Engineer: The target is a ribosomal subunit interface protein, or possibly one domain of it: MNVQIQTVHFDADSKLIDHVNKKIQKLNTFYDRIVSVDVFLKLDNIAHQIKDKIAEIKVRVPRQDLFVKHESKSFEESFDLAFDSLVAQIKKQKEKKFQ

The starting binder is a nanobody, numbered sequentially along its chain: QVQLVESGGGLVQAGGSLRLACIASGRTFSLEMMAWFRQAPGKEREFVAAILTKSPFTYYGESVKGRFTISRDNAKNTVYLQMNRLKPEDTAVYFCAAATKASLGPNIAAKMDFWGQGTQVTVSS

The two are predicted to dock like this:
């Protein structure tokens, strides 16, 4: 599983990078055929916007790409919410295989 | 208190490959990230690739993604840059850099604490 993290309009510090890496490493416990994960952390430059910190996660699996996005006032929160949405989508795909 | 020495630069034909090495010495246990940058004549220094020293994660610049691979050998305190499918626009001085705190973003170069002297890579058409 290849993992890449990219940032837009801000500098991610080591604490944020470590948090993302640890959570993404846990993805293999939910689906063992993940090819790659791309995480995008973006600061939105729109004036007066309170929820200006965006996390996007794109996951490549065989035959399909999964994509989730969340925004809030902190990158850690946005990433955690996106990650939870991603895990929910993975679990839903696994249930379809048993039907 | 950290010294970085690059090697492996040279002249190569377009489409060819080259492997750069960066050997770190001194207080290397304090490093969280090592990276490669490049600077072509008359251009700004460009981020190429980075690797964390304590996890397997890597980061690439858009212009080299899919062609270049960064890797490390912790036993030798060495970071490598494998450059494949080289193009004339890859011609530059390549610099190894290292930081005690990992940071990724538009100011990554300003966050590096240590720099090597650079090694020339020239790609002819």
């Amino acid at each position: 599983m290849n993992v890449q993290i990219q940032t837009v309009h801000f500098d991610a510090d080591s604490k944020l990078i470590d948090h993302v890496n640890k959570k993404i490493q846990k993805l293999n416990t939910f689906y063992d055929r993940i090819v790659s994960v791309d995480v995008f952390l973006k600061l939105d430059n729109i004036a007066h916007q309170i929820k200006d910190k965006i996390a996007e996660i794109k996951v490549r699996v065989p035959r399909q790409d999964l994509f989730v996005k969340h925004e809030s006032k902190s990158f850690e929160e946005s990433f955690d919410l996106a990650f939870d949405s991603l895990v929910a989508q993975i679990k839903k795909q696994k249930e379809k295989k048993f039907q | 208190q950290v010294q970085l020495v690059e090697s492996g630069g040279g002249l190569v034909q377009a489409g060819g490959s080259l492997r750069l090495a960066c050997i770190a010495s001194g207080r290397t246990f304090s490093l969280e990230m090592m990276a490669w940058f490049r600077q072509a004549p008359g251009k700004e220094r460009e981020f190429v690739a980075a690797i964390l020293t304590k996890s397997p994660f890597t980061y690439y610049g858009e212009s080299v993604k899919g062609r270049f691979t960064i890797s490390r050998d912790n036993a030798k305190n060495t970071v490598y840059l494998q450059m494949n499918r080289l193009k004339p626009e890859d011609t530059a001085v390549y610099f190894c850099a290292a930081a005690t705190k990992a940071s990724l973003g538009p100011n990554i170069a300003a966050k590096m604490d240590f720099w090597g002297q650079g090694t020339q890579v020239t790609v002819s058409s």

Where do they meet?

Analyst: The binder's CDR2 lies against the target's strand at Val3 and Ile5 and its helix at Asn21 and Gln25. CDR3 meets the target's Phe10 to Ser14, where a loop enters the helix. All structures and binding outcomes here are computed, not measured.

Engineer: The binder's Ser103 hydrogen-bonds to the backbone of target Ala12, and its Pro106 rests on target Phe10. How would S103P with P106D change engagement?

Analyst: It weakens predicted engagement, and the mutant has no reliable pose. Proline removes a hydrogen-bond donor, while aspartate brings negative charge near target Asp11. Either could be responsible.

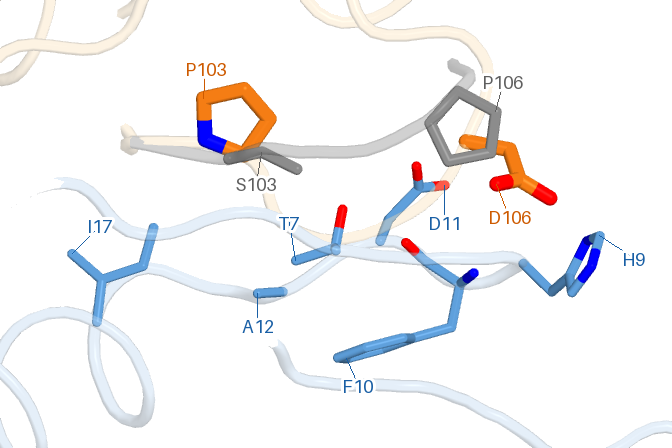
S103P and P106D overlaid on the earlier pose near target Phe10, Asp11 and Ala12, with old side chains gray, new ones orange and target residues blue. Throughout, dashed lines are the polar contacts of just the one model drawn; some don't hold up in repeat predictions, and the text doesn't count them.

Engineer: The binder's Phe57 contacts target Val3, Asn21 and Gln25, and its Leu104 bonds backbone to backbone with Ala12. Does F57L with L104P bind better?

Analyst: No, it is predicted to bind worse, with no dependable placement. Proline lacks a backbone NH and may disrupt the Ala12 pairing, though the swaps aren't separated.

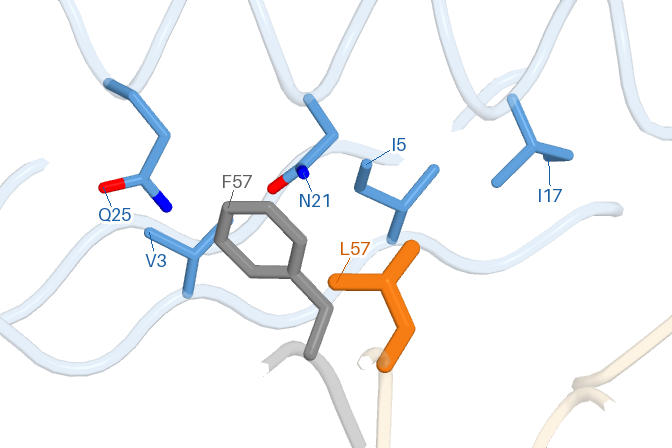
F57L beside target Val3, Asn21 and Gln25.

Engineer: From those same Phe57 and Ser103 contacts, what consequence does F57V with S103T have?

Analyst: Predicted binding becomes stronger, making this the running best. Val57 packs against target Ile5 and Asn21, and Thr103 against Asp11. The binder's Tyr59 shifts from Ile5 to Gln6, Leu104 gains Ile5, and Ala102 loses its packing on Ser14. A smaller residue at 57 may let the binder settle differently, but both swaps could contribute.

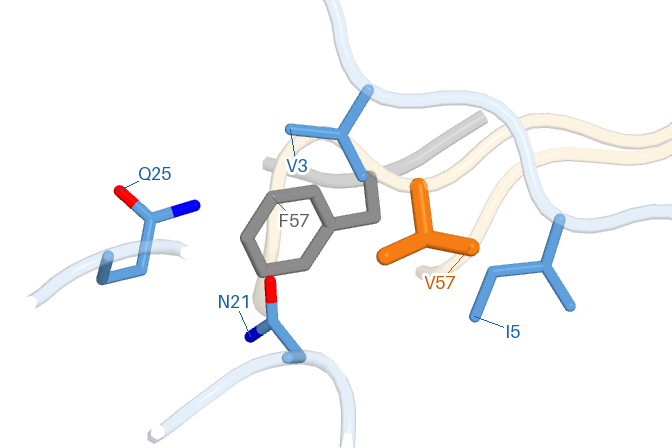
F57V beside target Val3, Ile5, Asn21 and Gln25.

Engineer: The binder's Leu104 now touches target Ile5 and Ile17 and still bonds to Ala12. How would L104I change engagement?

Analyst: It strengthens modelled engagement and becomes the running best. Ile104 keeps those contacts and adds target Thr7. Branching closer to the backbone probably suits this largely hydrophobic patch between strand and helix.

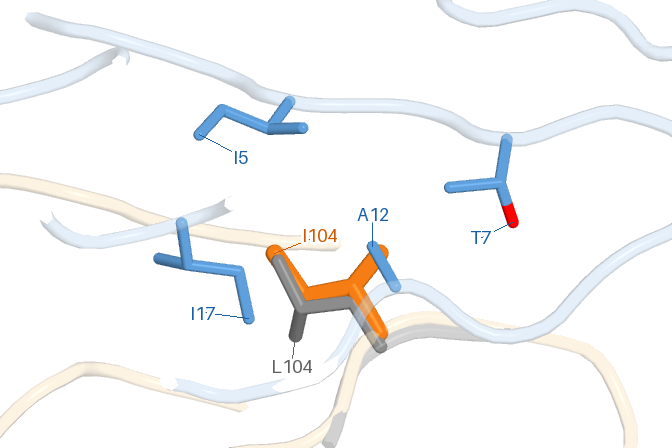
L104I among target Ile5, Thr7, Ala12 and Ile17.

Engineer: The binder's Gly105 only grazes target Thr7, Phe10 and Asp11. Does G105H improve binding?

Analyst: No, predicted binding is far worse, and the pose becomes uncertain. There may be no room for a ring, or the loop may need glycine's backbone freedom.

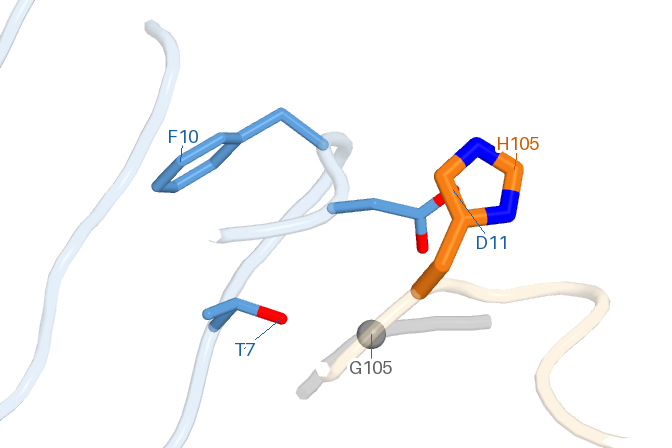
G105H overlaid on the earlier pose near target Thr7, Phe10 and Asp11.

Engineer: The binder's Pro106 brushes those same target residues. What does P106K do?

Analyst: Computed binding becomes much weaker, with no settled pose. Lysine might seem a partner for Asp11, but proline's rigidity probably matters more by shaping CDR3.

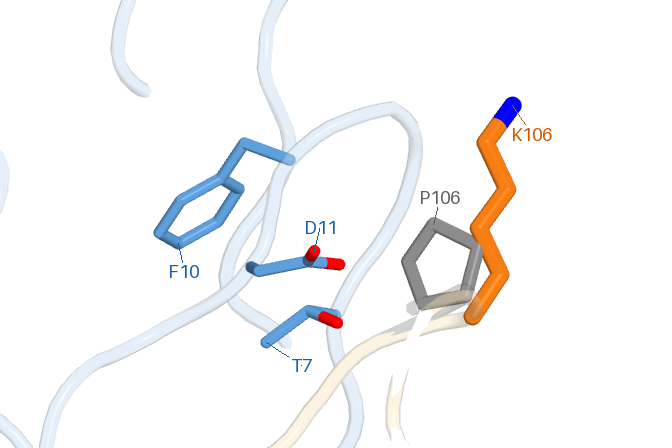
P106K near target Thr7, Phe10 and Asp11.

Engineer: The binder's Thr103 leans on target Asp11, and Ile104 on Ile5, Thr7 and Ile17. How would T103V with I104W change engagement?

Analyst: It sharply weakens predicted engagement, leaving no trustworthy pose. Tryptophan may overfill the patch, and valine removes a hydroxyl beside an acidic residue.

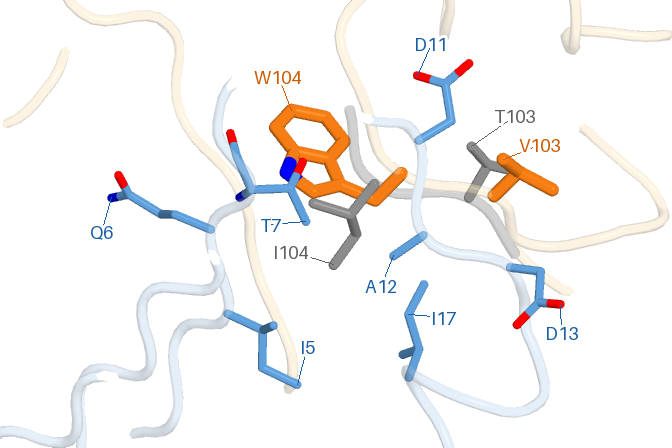
T103V and I104W near target Ile5, Thr7, Asp11 and Ile17.

Engineer: The binder's Pro56 has a backbone bond with target Val3 and touches Gln25. Does P56Y bind better?

Analyst: No, it is expected to bind far worse. Tyr56 makes no lasting target contact, and Ile104 loses Thr7. Proline likely holds CDR2 in a shape that pairs with the target's strand.

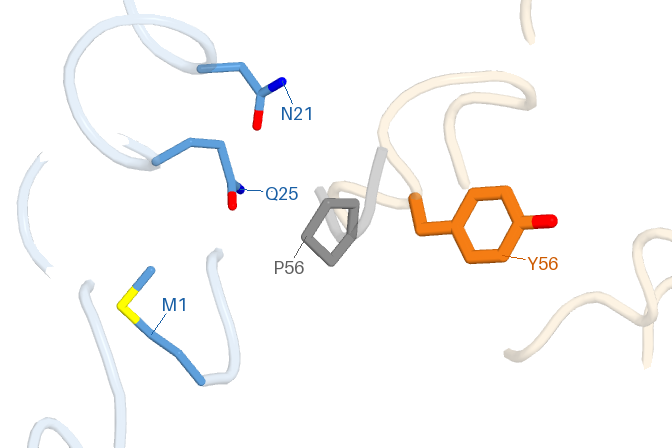
P56Y near target Met1, Asn21 and Gln25.

Engineer: The binder's Ala102 bonds backbone to backbone with target Ser14, and Thr103 sits against Asp11. What follows from A102L with T103N?

Analyst: Predicted binding becomes much weaker, and no reliable pose emerges. Leucine could crowd the start of the target's helix, or asparagine could fit poorly against Asp11.

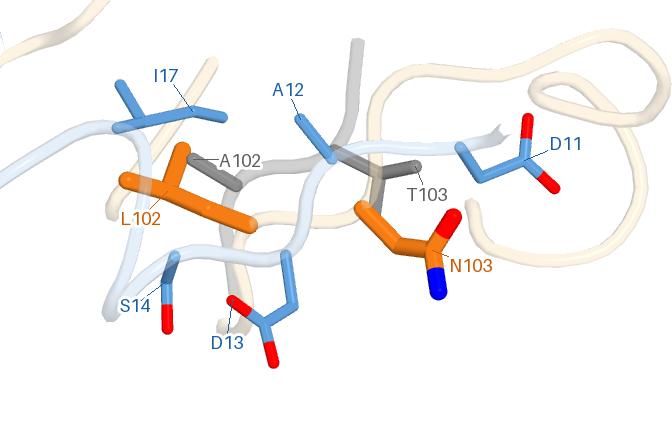
A102L and T103N overlaid on the earlier pose near target Asp11, Ser14 and Ile17.

Engineer: The binder's Thr58 pairs its backbone with target Val3 and Ile5, while Ile104 contacts Ile5, Thr7, Ala12 and Ile17. How would T58N with I104V change engagement?

Analyst: It greatly weakens modelled engagement. Asn58 keeps only the Val3 bond, and Tyr59 loses Gln6. Val104 gives up Ile5, though it gains Gln6 and a backbone hydrogen bond to Thr7. Asparagine favors strands less than threonine, so frayed pairing may contribute alongside the lost Ile5 packing.

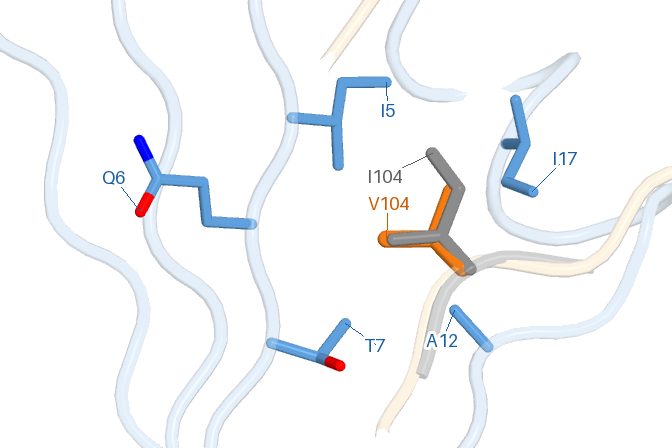
I104V near target Ile5, Gln6, Thr7 and Ile17.

Engineer: With Ala102 bonded to target Ser14 and Ile104 in its patch, does A102M with I104V bind better?

Analyst: No, the prediction is far worse, without a dependable pose. Methionine may be too long here and valine too short. Neither appears alone, so the blame stays unassigned.

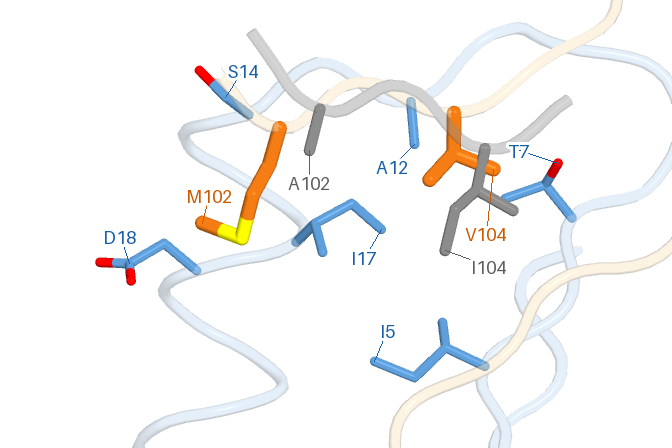
A102M and I104V near target Ile5, Ser14 and Ile17.

Engineer: What consequence does I104Y alone have, in place of isoleucine's packing on target Ile5, Thr7 and Ile17?

Analyst: Predicted binding becomes much weaker, with no clear placement. Together with the tryptophan mutant, this suggests the patch cannot accommodate a large aromatic ring.

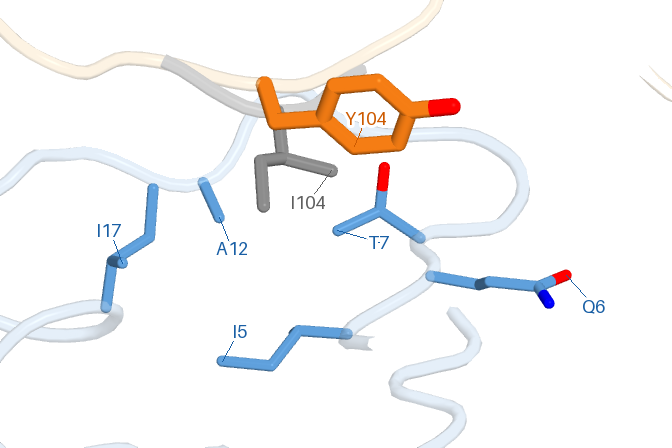
I104Y near target Ile5, Thr7 and Ile17.

Engineer: The binder's Val57 touches target Val3, Ile5 and Asn21, and Thr58 pairs with the strand. How would V57W with T58L change engagement?

Analyst: It weakens computed engagement considerably. Trp57 contacts only the helix, at Asn21 and Gln25, while Leu58 merely skims Val3 and Gln4. The binder's Tyr59, Tyr60 and Ile104 lose Gln6, Gln4 and Thr7, respectively. CDR2 appears to peel off the strand, perhaps through added bulk or the loss of strand-favoring branched residues.

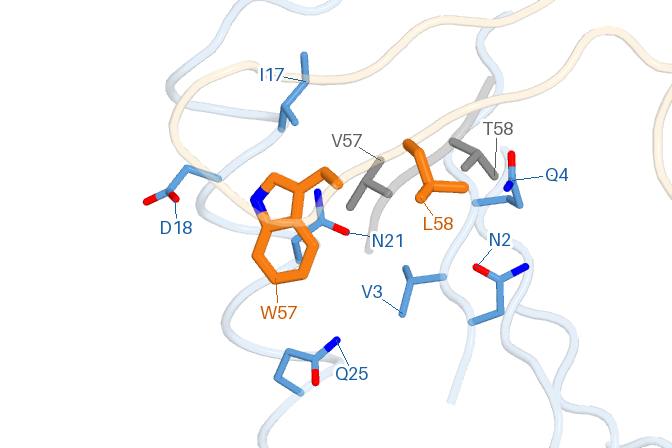
V57W and T58L near target Val3, Gln4, Asn21 and Gln25.

Engineer: The binder's Asn107 packs against target Asp11 and hydrogen-bonds to it through backbone and side chain. Does N107S improve binding?

Analyst: Yes, predicted binding goes up, and this is the new running best. Ser107 drops the packing but keeps the hydrogen bonding. A short hydroxyl side chain may meet the carboxylate with less strain.

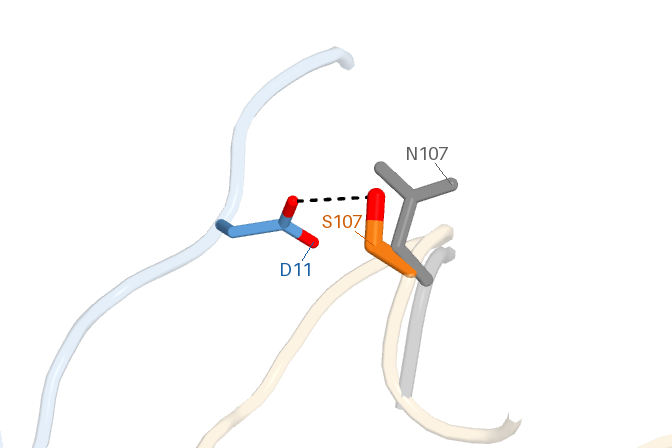
N107S beside target Asp11.

Engineer: The binder's Thr103 still packs against target Asp11. What does reverting it with T103S do?

Analyst: Modelled binding becomes weaker. Ser103 only brushes Asp11, Ala12 and Ile17. The binder's Ser55 gains a hydrogen bond to Asn21, but Pro56 loses its bond to Val3. This isolates threonine's benefit, which probably comes from its methyl group steadying the fit.

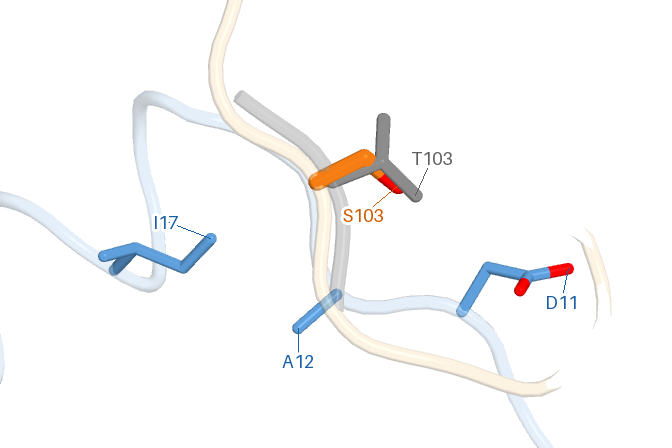
T103S near target Asp11, Ala12 and Ile17.

Engineer: In the running best, Val57 rests on target Ile5 and Asn21, and Pro106 on Phe10 and Asp11. How would V57A with P106R change engagement?

Analyst: It severely weakens predicted engagement, and the pose is unresolved. Alanine may leave a gap, while arginine, like lysine, sacrifices proline's rigidity.

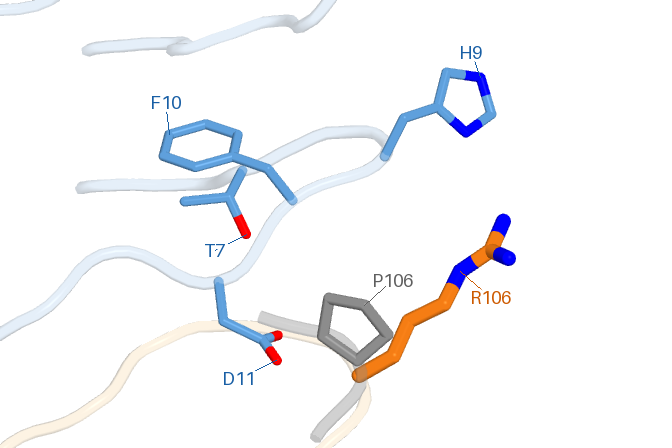
P106R near target Thr7, Phe10 and Asp11.

Engineer: The binder's Ser55 hardly reaches target Asn21, and its Ala110 has no stable target contact. Does S55A with A110S bind better?

Analyst: Yes, predicted binding goes up, and the pair joins the running best. Ala55 still just grazes Asn21, and Ser110 stays off the target. The contacts don't explain the gain or show which swap supplies it.

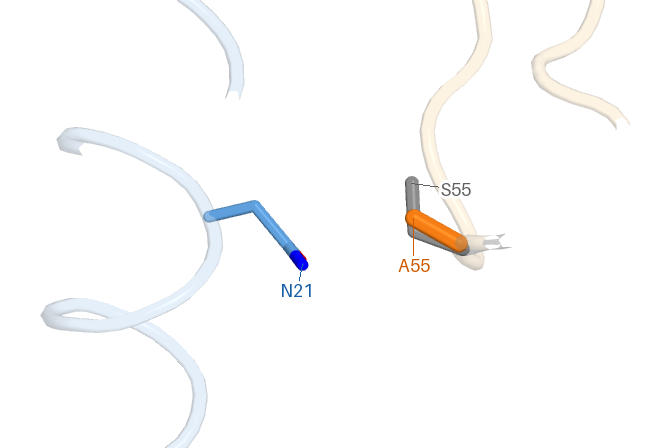
S55A near target Asn21.

Engineer: The binder's Ala109 makes no persistent target contact. What consequence does A109L have?

Analyst: Essentially none; predicted binding is about the same, so the running best stands. Leu109 also stays clear of the target, which probably explains it.

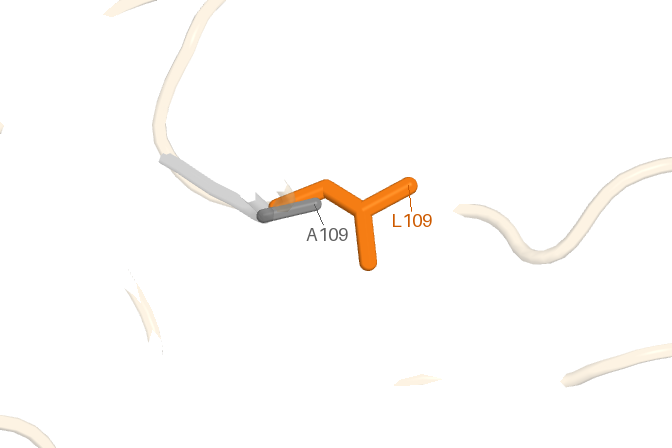
A109L, with no target residue close enough to draw.

Engineer: Which design comes out best overall?

Analyst: The one carrying S55A, F57V, S103T, L104I, N107S and A110S. It has a confidently modelled interface and is predicted to bind far better than the start: QVQLVESGGGLVQAGGSLRLACIASGRTFSLEMMAWFRQAPGKEREFVAAILTKAPVTYYGESVKGRFTISRDNAKNTVYLQMNRLKPEDTAVYFCAAATKATIGPSIASKMDFWGQGTQVTVSS

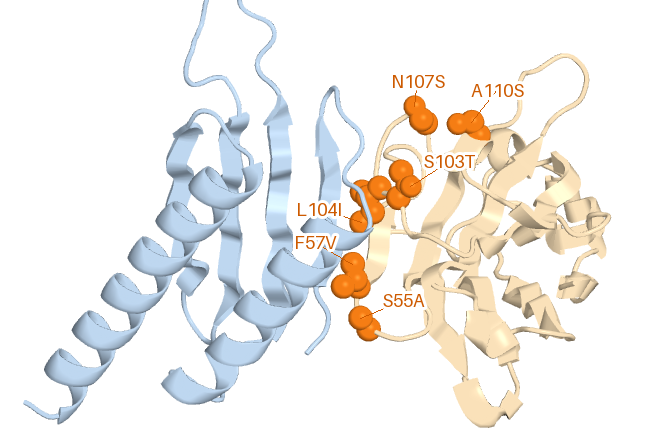
The whole final complex, with the target pale blue, the binder pale orange and side chains that differ from the start as orange spheres.

Engineer: So what does this target want from a binder?

Analyst: The predictions favor backbone pairing supported by compact side chains. In CDR2, Pro56 and Thr58 pair with the target's strand at Val3 and Ile5, while a branched Val57 packs between Ile5 and Asn21. Tyr59 and framework Tyr60 extend the contact over Gln6 and Gln4.

In CDR3, they favor a small Ala102 bonded to target Ser14, threonine at 103 against Asp11, and serine at 107 hydrogen-bonding to that same acid. Position 104 does best as isoleucine, packing on Ile5, Thr7 and Ile17 while its backbone bonds to Thr7 and Ala12.

They disfavor replacing the binder's Pro56, Gly105 or Pro106 with the larger side chains tried, or putting an aromatic ring at 104. Extra bulk at 57, 58 or 102 and valine at 104 also look unfavorable, though that evidence comes only from paired swaps.